Designing an antibody Fv against translation initiation factor IF-1

The antibody covers a surface of translation initiation factor IF-1 that runs from the N-terminal segment along the first strand and onto neighbouring loops, mixing acidic and hydrophobic side chains. All structures and binding effects described here are predicted by computation, not measured in a laboratory.

Target: MAKQDMIELDGVVVDTLPNAAFKVKLENGHEILAHVSGKIRMHHIRILPGDRVTVEISPYDLTRGRITFRRK

Starting design: VH: QVQLVQSGAEMKKPGSSVKVSCKASGGTLSIFRIDWVRQAPGQGLEWMGGIMILFDDTKYAEKFQGRLTITADRATNTAYMELSSLRFEDTAIYYCAREIVYRVRNHDDEYWGQGTLVTVSS VL: DIVMTQSPLSLPVTPGEPASISCRSNQSRAPNGLRPKRNWYLQRPGQSPQVLIYFDSNRAPGVPDRFSGSGSGTDFTLKISRVEAEDVGVYYCMQYLEGLITFGPGTKVDIK

This is the structural model for those sequences.
Amino acid sequence: MAKQDMIELDGVVVDTLPNAAFKVKLENGHEILAHVSGKIRMHHIRILPGDRVTVEISPYDLTRGRITFRRK
Amino acid sequence: QVQLVQSGAEMKKPGSSVKVSCKASGGTLSIFRIDWVRQAPGQGLEWMGGIMILFDDTKYAEKFQGRLTITADRATNTAYMELSSLRFEDTAIYYCAREIVYRVRNHDDEYWGQGTLVTVSS
Amino acid sequence: DIVMTQSPLSLPVTPGEPASISCRSNQSRAPNGLRPKRNWYLQRPGQSPQVLIYFDSNRAPGVPDRFSGSGSGTDFTLKISRVEAEDVGVYYCMQYLEGLITFGPGTKVDIK
């Protein structure tokens, strides 16, 4: 498993958490804790429950991810 | 370059079970989703089920729920399907495939095994 | 239940001419609003299937640029700008939604 093999899954935000963290239910049914990427912050994109997002996940830690894109 | 090699052809009787293996070389299966697809003689492709190995997450087509089991062994880099209660209409070529259904960085390739013929006859 | 249709089911072609295959799904979104992933496959006689197009419009590595895909809503299309003799085989569309995969019935492409 290569260090750069990040996984991108789609999901729906189910809850907001303190410190700009979010609970996301992934397309495979698993819930993870995700934070927004620098790109999301730089573009002032607001993430709300119900939003569809793309989450980048390390194969070394399947419990945490990074929101890289909000889908319409 | 990843290559998927499946176990050999099988002759089975109705009511028995078959287990087909799908071994990867040249890369690891663990970051991918592996799917099982069959094709009866003269027919189209039929998805049976798949496994997202990192999450140990299996999905089955409704038609196969209850008699299909999909597993993977990371240590041997091998995925398996087992189909029980075989019938004559289960005669088909069974493929394993690494399907592109989510992105894995630096991996745009899809791979299919060579197929395994399972013949169900009396 | 997701139903996939393909049109046409049989497509005789003359080399050098364009070809187009359409696919339609009866469901384009999961209940939670997630969108499907959609791929096109070619199975040449005696061979395993191979992906041509993934996620509506991305060509898989090694696939010639005469193949292109597009899609919107429940409909998606594979186009071949100039058919070659090596393009004969059966073309399948595919939809991935909520972890489930459905293939279309296939379109058999033959030389006239």

Numbering is sequential along each chain. Antibody residues are marked VH or VL, and all others belong to the target. The starting design is the first lead.

Would VH Arg105 to Gly with VL Gly99 to Met help or hurt the interaction? It is predicted to help, and this mutant becomes the current lead. VH Gly105, in CDR-H3, gives up a salt bridge to Glu56 and packing against Met6, but keeps the backbone hydrogen bond to Met6. VL Met99 reaches Asn28 where glycine had no lasting contact, and VH Asp57 gains hydrogen bonds to Asn28 and His30. Either edit could be responsible.

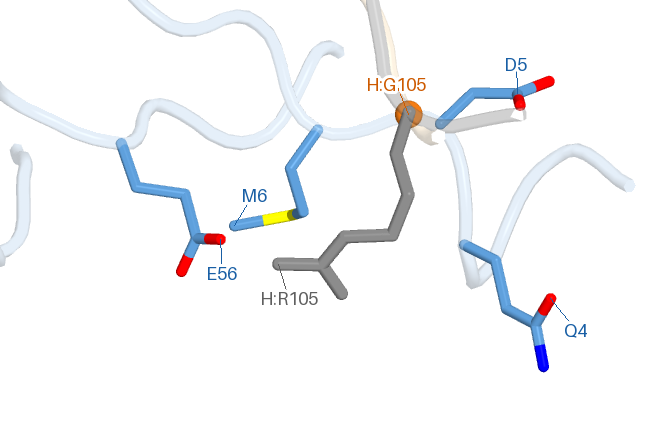
VH Arg105 to Gly, with the old side chain gray, the new residue orange, and target Gln4, Asp5, Met6 and Glu56 blue. In every panel, a dashed line is a polar contact in that particular model; the text follows the consensus of the predictions, so the two can differ.

Does VH Glu99 to Met with VL Glu98 to Gln improve on the current lead? Yes, predicted binding improves, and both edits are kept. VH position 99 still makes no lasting contact and VL position 98 still only grazes Glu27, while VH Met52 gains contact with Leu9. Shedding negative charge may suit this acidic surface.

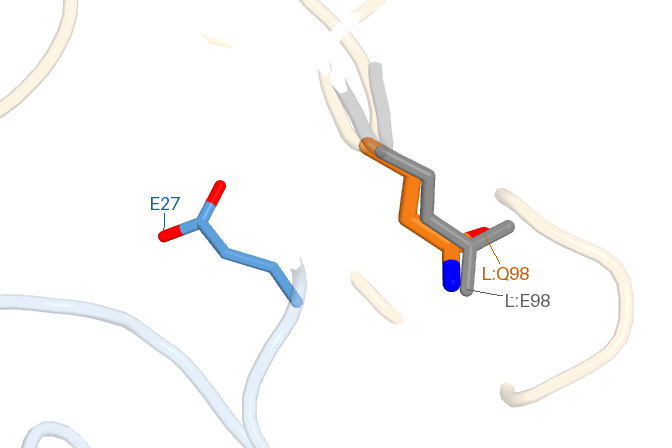
VL Glu98 to Gln beside target Glu27.

Would VH Gly105 to Arg with VH Asn106 to Gly compromise the antibody's hold? Unlikely; the modelled hold is about the same, and the lead stands. The arginine packs against Met6 and forms salt bridges with Glu8 and Glu56, but sits near the positive Arg66. Both edited positions lose backbone hydrogen bonds to Gln4 as one forms to Asp5, so gains and losses may cancel.

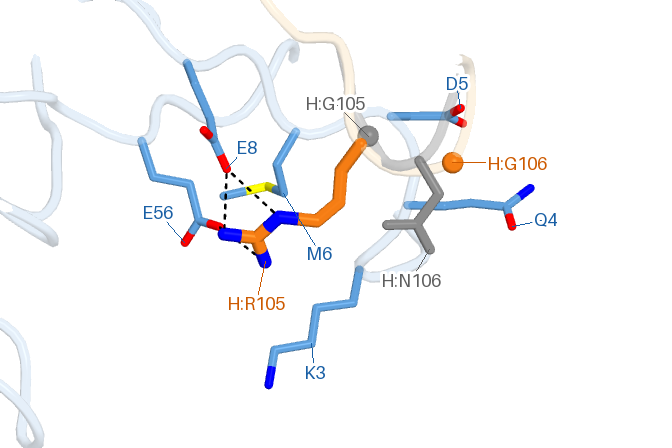
VH Gly105 to Arg and VH Asn106 to Gly with target Gln4, Met6, Glu8 and Glu56.

Does the mutant with VH Ile31 to Thr and VH Gly105 to Tyr bind more tightly? No, computed binding is weaker, and it is dropped. VH Thr31, in CDR-H1, keeps contact with Pro59 but loses Asp5. VH Tyr105 lies against Lys3 and Met6 and hydrogen-bonds to Glu8 and Glu56, yet loses the backbone bond to Gln4. Added contacts need not mean a better design.

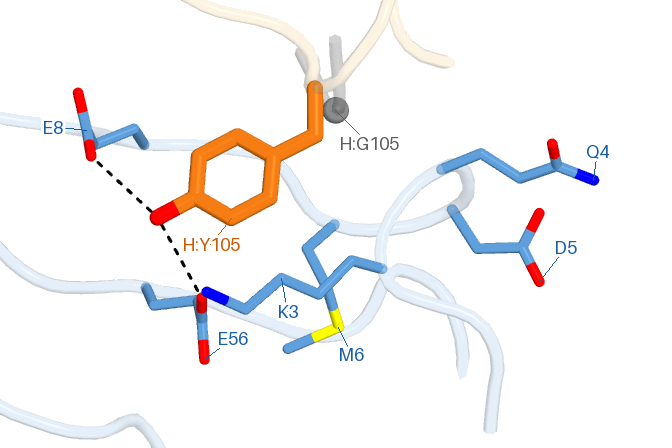
VH Gly105 to Tyr among target Lys3, Met6, Glu8 and Glu56.

Is VH Tyr102 to Phe with VL Arg35 to Asp likely to harm binding? No, the prediction is neutral, and the lead stays. Phenylalanine covers Ile7 and Leu9 as tyrosine does, suggesting that the hydroxyl is dispensable. VL Asp35 trades a like-charge contact with Arg71 for a salt bridge to Arg52, without evident benefit.

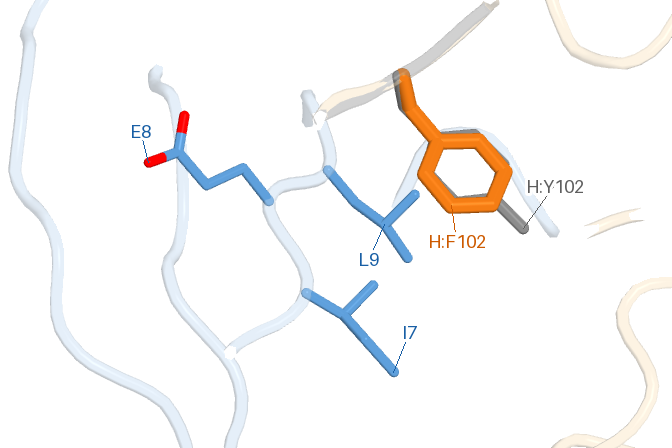
VH Tyr102 to Phe beside target Ile7, Glu8 and Leu9.

What is expected from VH Phe55 to Pro with VL Arg35 to Pro? Predicted binding is severely impaired, and neither edit is kept. VH Pro55, in CDR-H2, touches His30 but abandons Leu9 and Leu62, while VL Pro35 only brushes Arg52 and Arg71. Lost hydrophobic packing is a plausible cause, though either proline could also strain its loop.

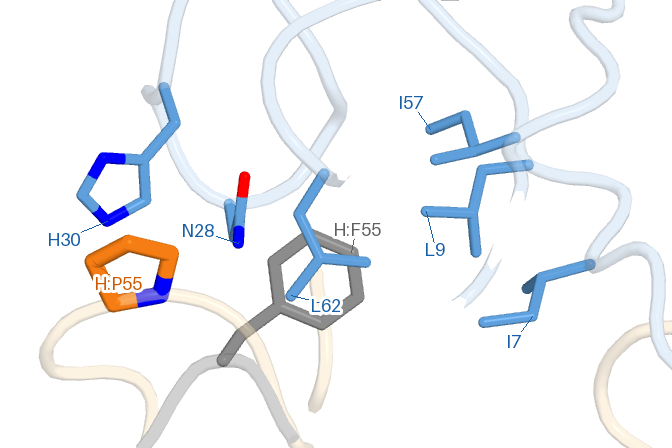
VH Phe55 to Pro with target Leu9, His30 and Leu62.

Would VH Val104 to Leu with VH Gly105 to Glu help or hurt? It hurts greatly in the prediction, so the lead is unchanged. The leucine reaches Ile7, but the glutamate sits close to Glu8 and Glu56, where repulsion probably outweighs its packing against Met6. VH Ile31 also loses Pro59.

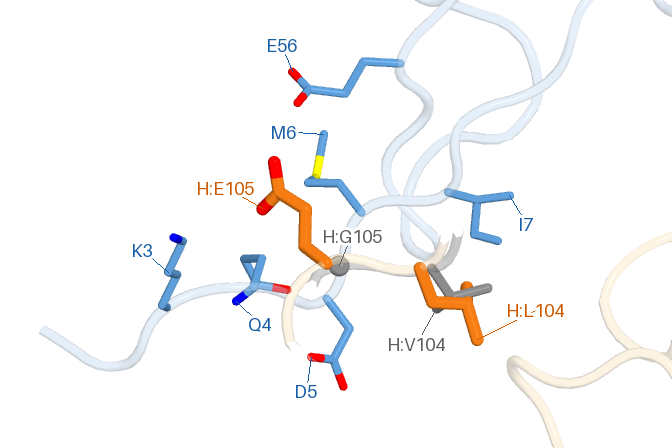
VH Val104 to Leu and VH Gly105 to Glu with target Met6, Ile7 and Glu56.

Does VL Leu34 to Ile with VL Arg35 to Tyr improve binding? No, computed binding is on a par with the current lead, which stays. In CDR-L1, isoleucine retains the leucine's contacts with Asp10, Gly11, Val12 and Glu27 but loses Arg52. The tyrosine rests against Arg52 and Arg71, perhaps compensating.

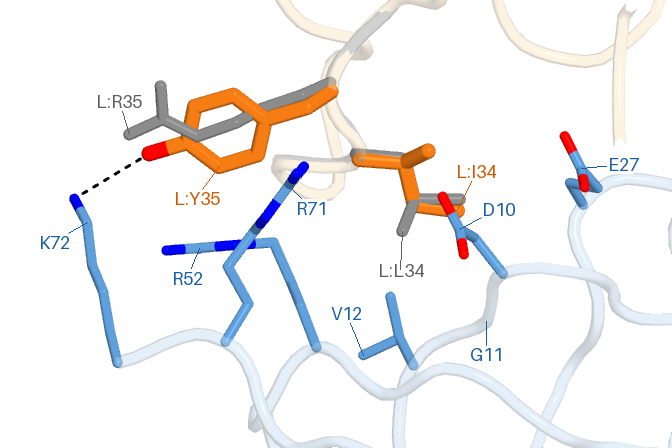
VL Leu34 to Ile and VL Arg35 to Tyr with target Val12, Glu27, Arg52 and Arg71.

Would VH Ile31 to Asn with VL Leu34 to Trp compromise the hold? Yes, the modelled hold loosens, and the mutant is set aside. Asparagine, like threonine earlier, keeps Pro59 but loses Asp5. The bulky tryptophan gains Leu26 at the expense of Asp10 and Arg52. Either change could account for the decline.

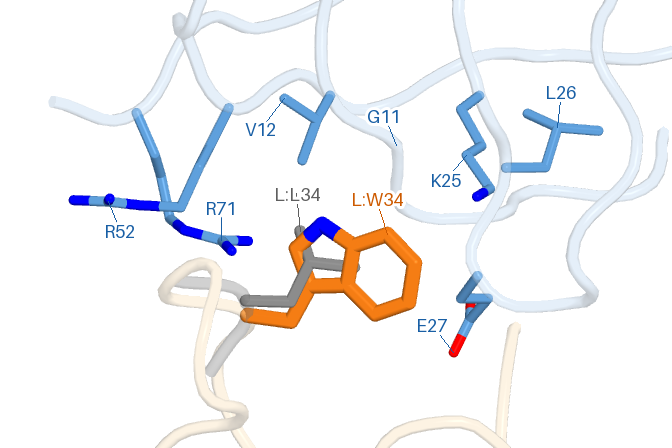
VL Leu34 to Trp among target Val12, Leu26, Glu27 and Arg52.

Does the mutant with VH Asp57 to Thr and VL Tyr96 to Lys bind more tightly? Yes, it is predicted to, and it becomes the current lead. VL Lys96, in CDR-L3, replaces a hydrogen bond to Glu27 with a salt bridge, and VL Gln98 settles against Glu27 too. VH Thr57 gives up hydrogen bonds to Asn28 and His30. Both edits make the antibody's net charge more positive, which may complement the target.

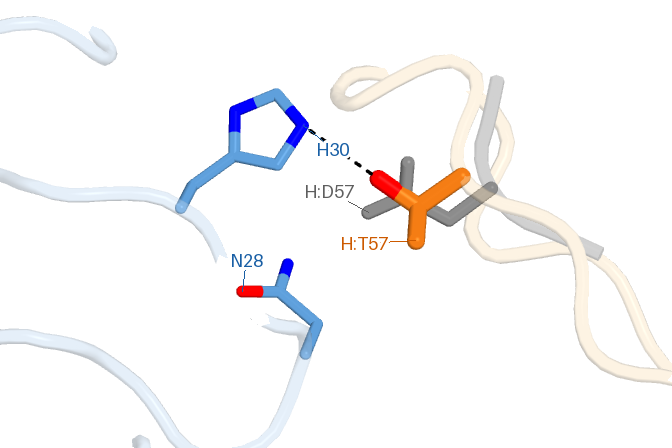
VH Asp57 to Thr beside target Asn28 and His30.

Is VH Tyr102 to Arg with VL Gly33 to Pro likely to be harmful? Yes, expected binding falls, and both edits are dropped. Arginine keeps Leu9 but loses Ile7, and its charge probably suits that hydrophobic pair poorly. The proline preserves the backbone hydrogen bond to Arg52, although neighbouring VL Asn32 loses Val12.

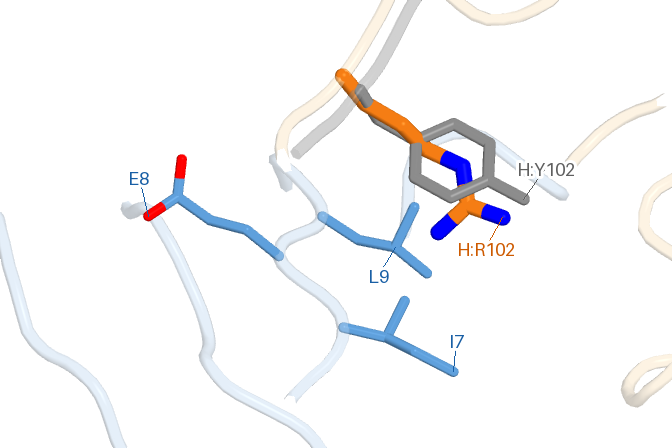
VH Tyr102 to Arg with target Ile7, Glu8 and Leu9.

What outcome is expected for VH Leu54 to Gln with VL Lys96 to His? Predicted binding is impaired, and the lead stands. Glutamine retains contact with Pro59 and Leu62 and adds a hydrogen bond to the Pro59 backbone. Histidine, usually uncharged, loses the Glu27 salt bridge. That loss, or a polar group on a hydrophobic patch, may explain the result.

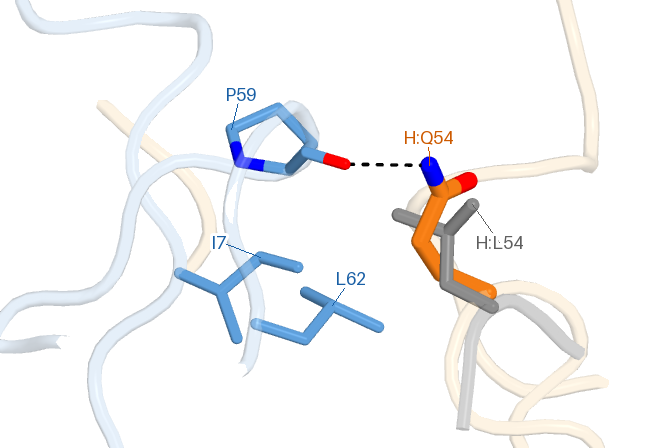
VH Leu54 to Gln beside target Ile7, Pro59 and Leu62.

Would VH Phe55 to Val with VL Lys37 to Thr help or hurt? It is predicted to hurt badly, and the mutant is discarded. Valine only skims Asn28 and His30, apparently too short to reach Leu9 and Leu62. The threonine loses just a faint contact with Asp10, so the missing ring is the likelier cause, though VH His107 also loses its hydrogen bond to Asp5.

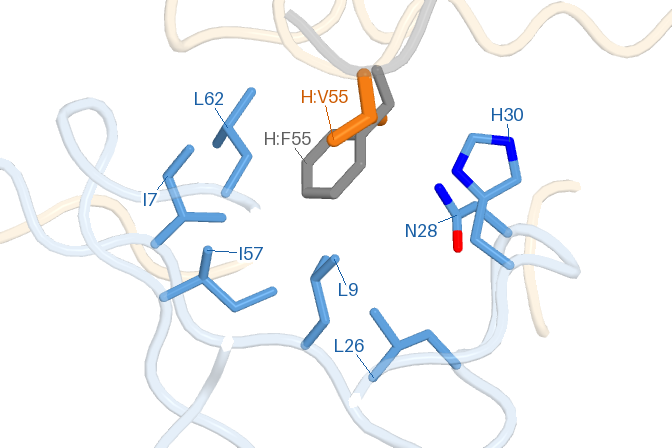
VH Phe55 to Val with target Leu9, Asn28, His30 and Leu62.

Does VL Asn32 to Tyr with VL Leu34 to Trp improve on the current lead? No, modelled binding declines, and neither edit is kept. Tyrosine meets Val12 as asparagine does, while tryptophan again loses Arg52. Its bulk may be the trouble, although the contacts alone do not settle this.

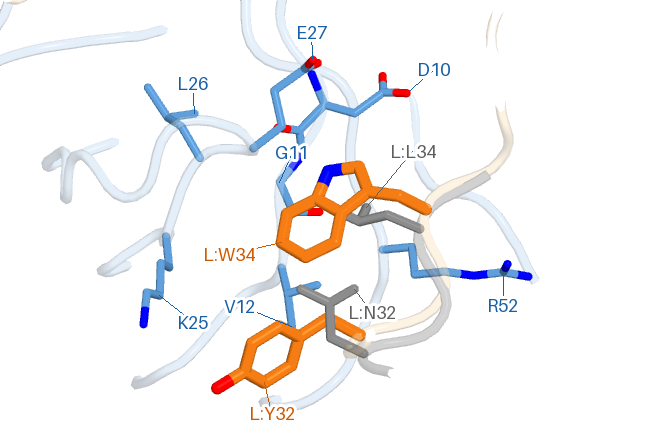
VL Asn32 to Tyr and VL Leu34 to Trp with target Asp10, Val12, Glu27 and Arg52.

Would VH Phe55 to Met with VH Thr57 to Val compromise the hold? Probably not; the computed hold is about the same, and the lead remains. Long, flexible methionine still reaches Leu9 and Leu62, and its backbone hydrogen-bonds to His30. The valine makes fuller contact with Asn28 and His30. Hydrophobic reach may matter more than aromaticity at VH position 55.

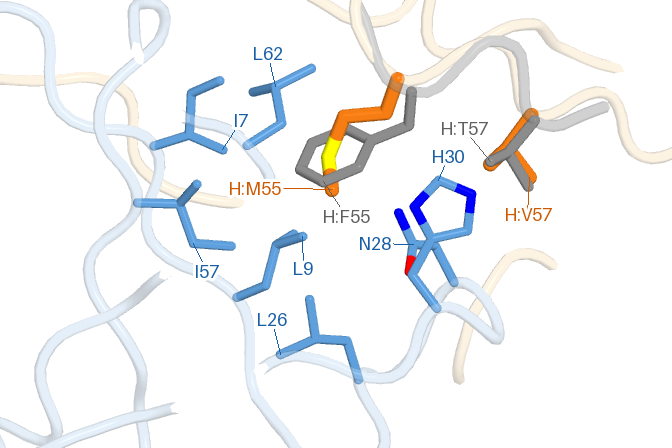
VH Phe55 to Met and VH Thr57 to Val with target Leu9, Asn28, His30 and Leu62.

Does the mutant with VH Tyr102 to Leu and VL Lys96 to Asn bind more tightly? No, predicted binding is weaker, and it is dropped. Leucine still covers Ile7 and Leu9, whereas asparagine loses Glu27 altogether. The missing salt bridge is a likely contributor, but the missing ring could matter too.

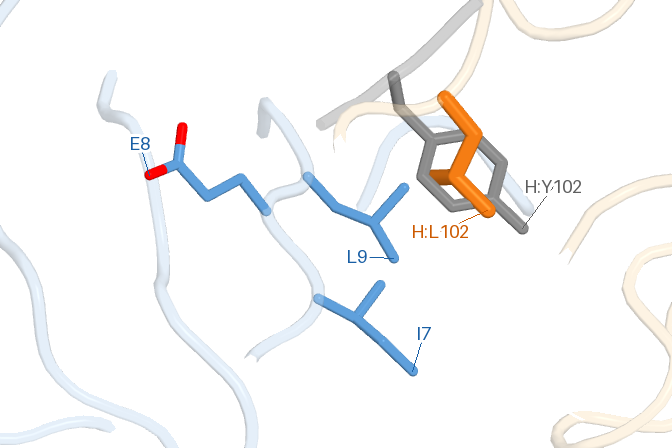
VH Tyr102 to Leu beside target Ile7, Glu8 and Leu9.

Is VH Tyr102 to Gln with VL Leu34 to Gly likely to harm binding? Yes, harm is predicted, and the lead stays. Glutamine only grazes Ile7 and Leu9, and glycine forfeits the leucine's packing across Asp10, Gly11, Val12, Glu27 and Arg52. Both losses probably contribute.

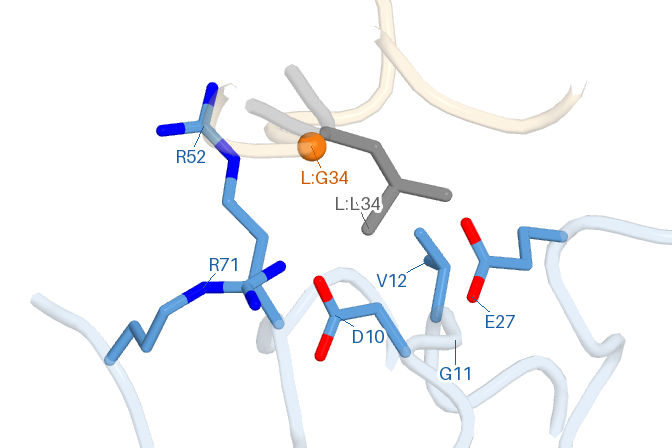
VL Leu34 to Gly with target Asp10, Gly11, Val12, Glu27 and Arg52.

The best design overall carries VH Asp57 to Thr, VH Glu99 to Met, VH Arg105 to Gly, VL Tyr96 to Lys, VL Glu98 to Gln and VL Gly99 to Met. It is predicted to bind far better than the start, with a confidently modelled interface.

Final design: VH: QVQLVQSGAEMKKPGSSVKVSCKASGGTLSIFRIDWVRQAPGQGLEWMGGIMILFDTTKYAEKFQGRLTITADRATNTAYMELSSLRFEDTAIYYCARMIVYRVGNHDDEYWGQGTLVTVSS VL: DIVMTQSPLSLPVTPGEPASISCRSNQSRAPNGLRPKRNWYLQRPGQSPQVLIYFDSNRAPGVPDRFSGSGSGTDFTLKISRVEAEDVGVYYCMQKLQMLITFGPGTKVDIK

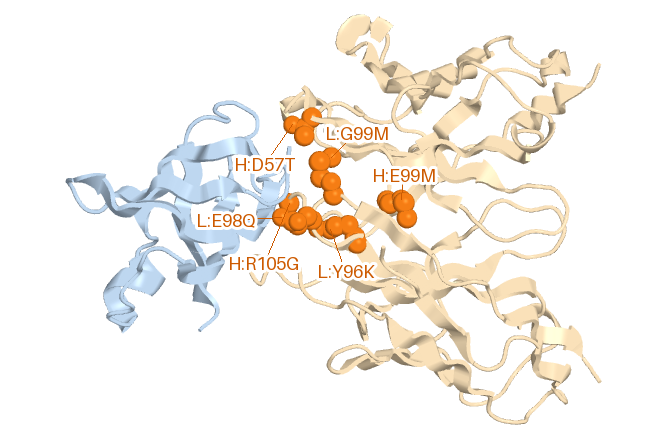
The final complex, with the target pale blue, the antibody pale orange and side chains that differ from the start as orange spheres.

Because the edits come in pairs, preferences at single positions remain inferences. The predictions favor a long hydrophobic side chain, Phe or Met, at VH 55 against Leu9 and Leu62, an aromatic ring at VH 102 over Ile7 and Leu9, and Leu or Ile at VL 34 beside Val12. They also favor keeping VH Ile31 and VH Leu54 against Pro59, and a lysine at VL 96 to pair with Glu27. CDR-H3 holds Met6 and Glu8 through backbone hydrogen bonds, so glycine suffices at VH 105, while VL 35 appears fairly tolerant. The predictions argue against short residues at VH 55, tryptophan or glycine at VL 34, polar replacements for the VH 102 ring, and negative charge facing Glu8 and Glu56.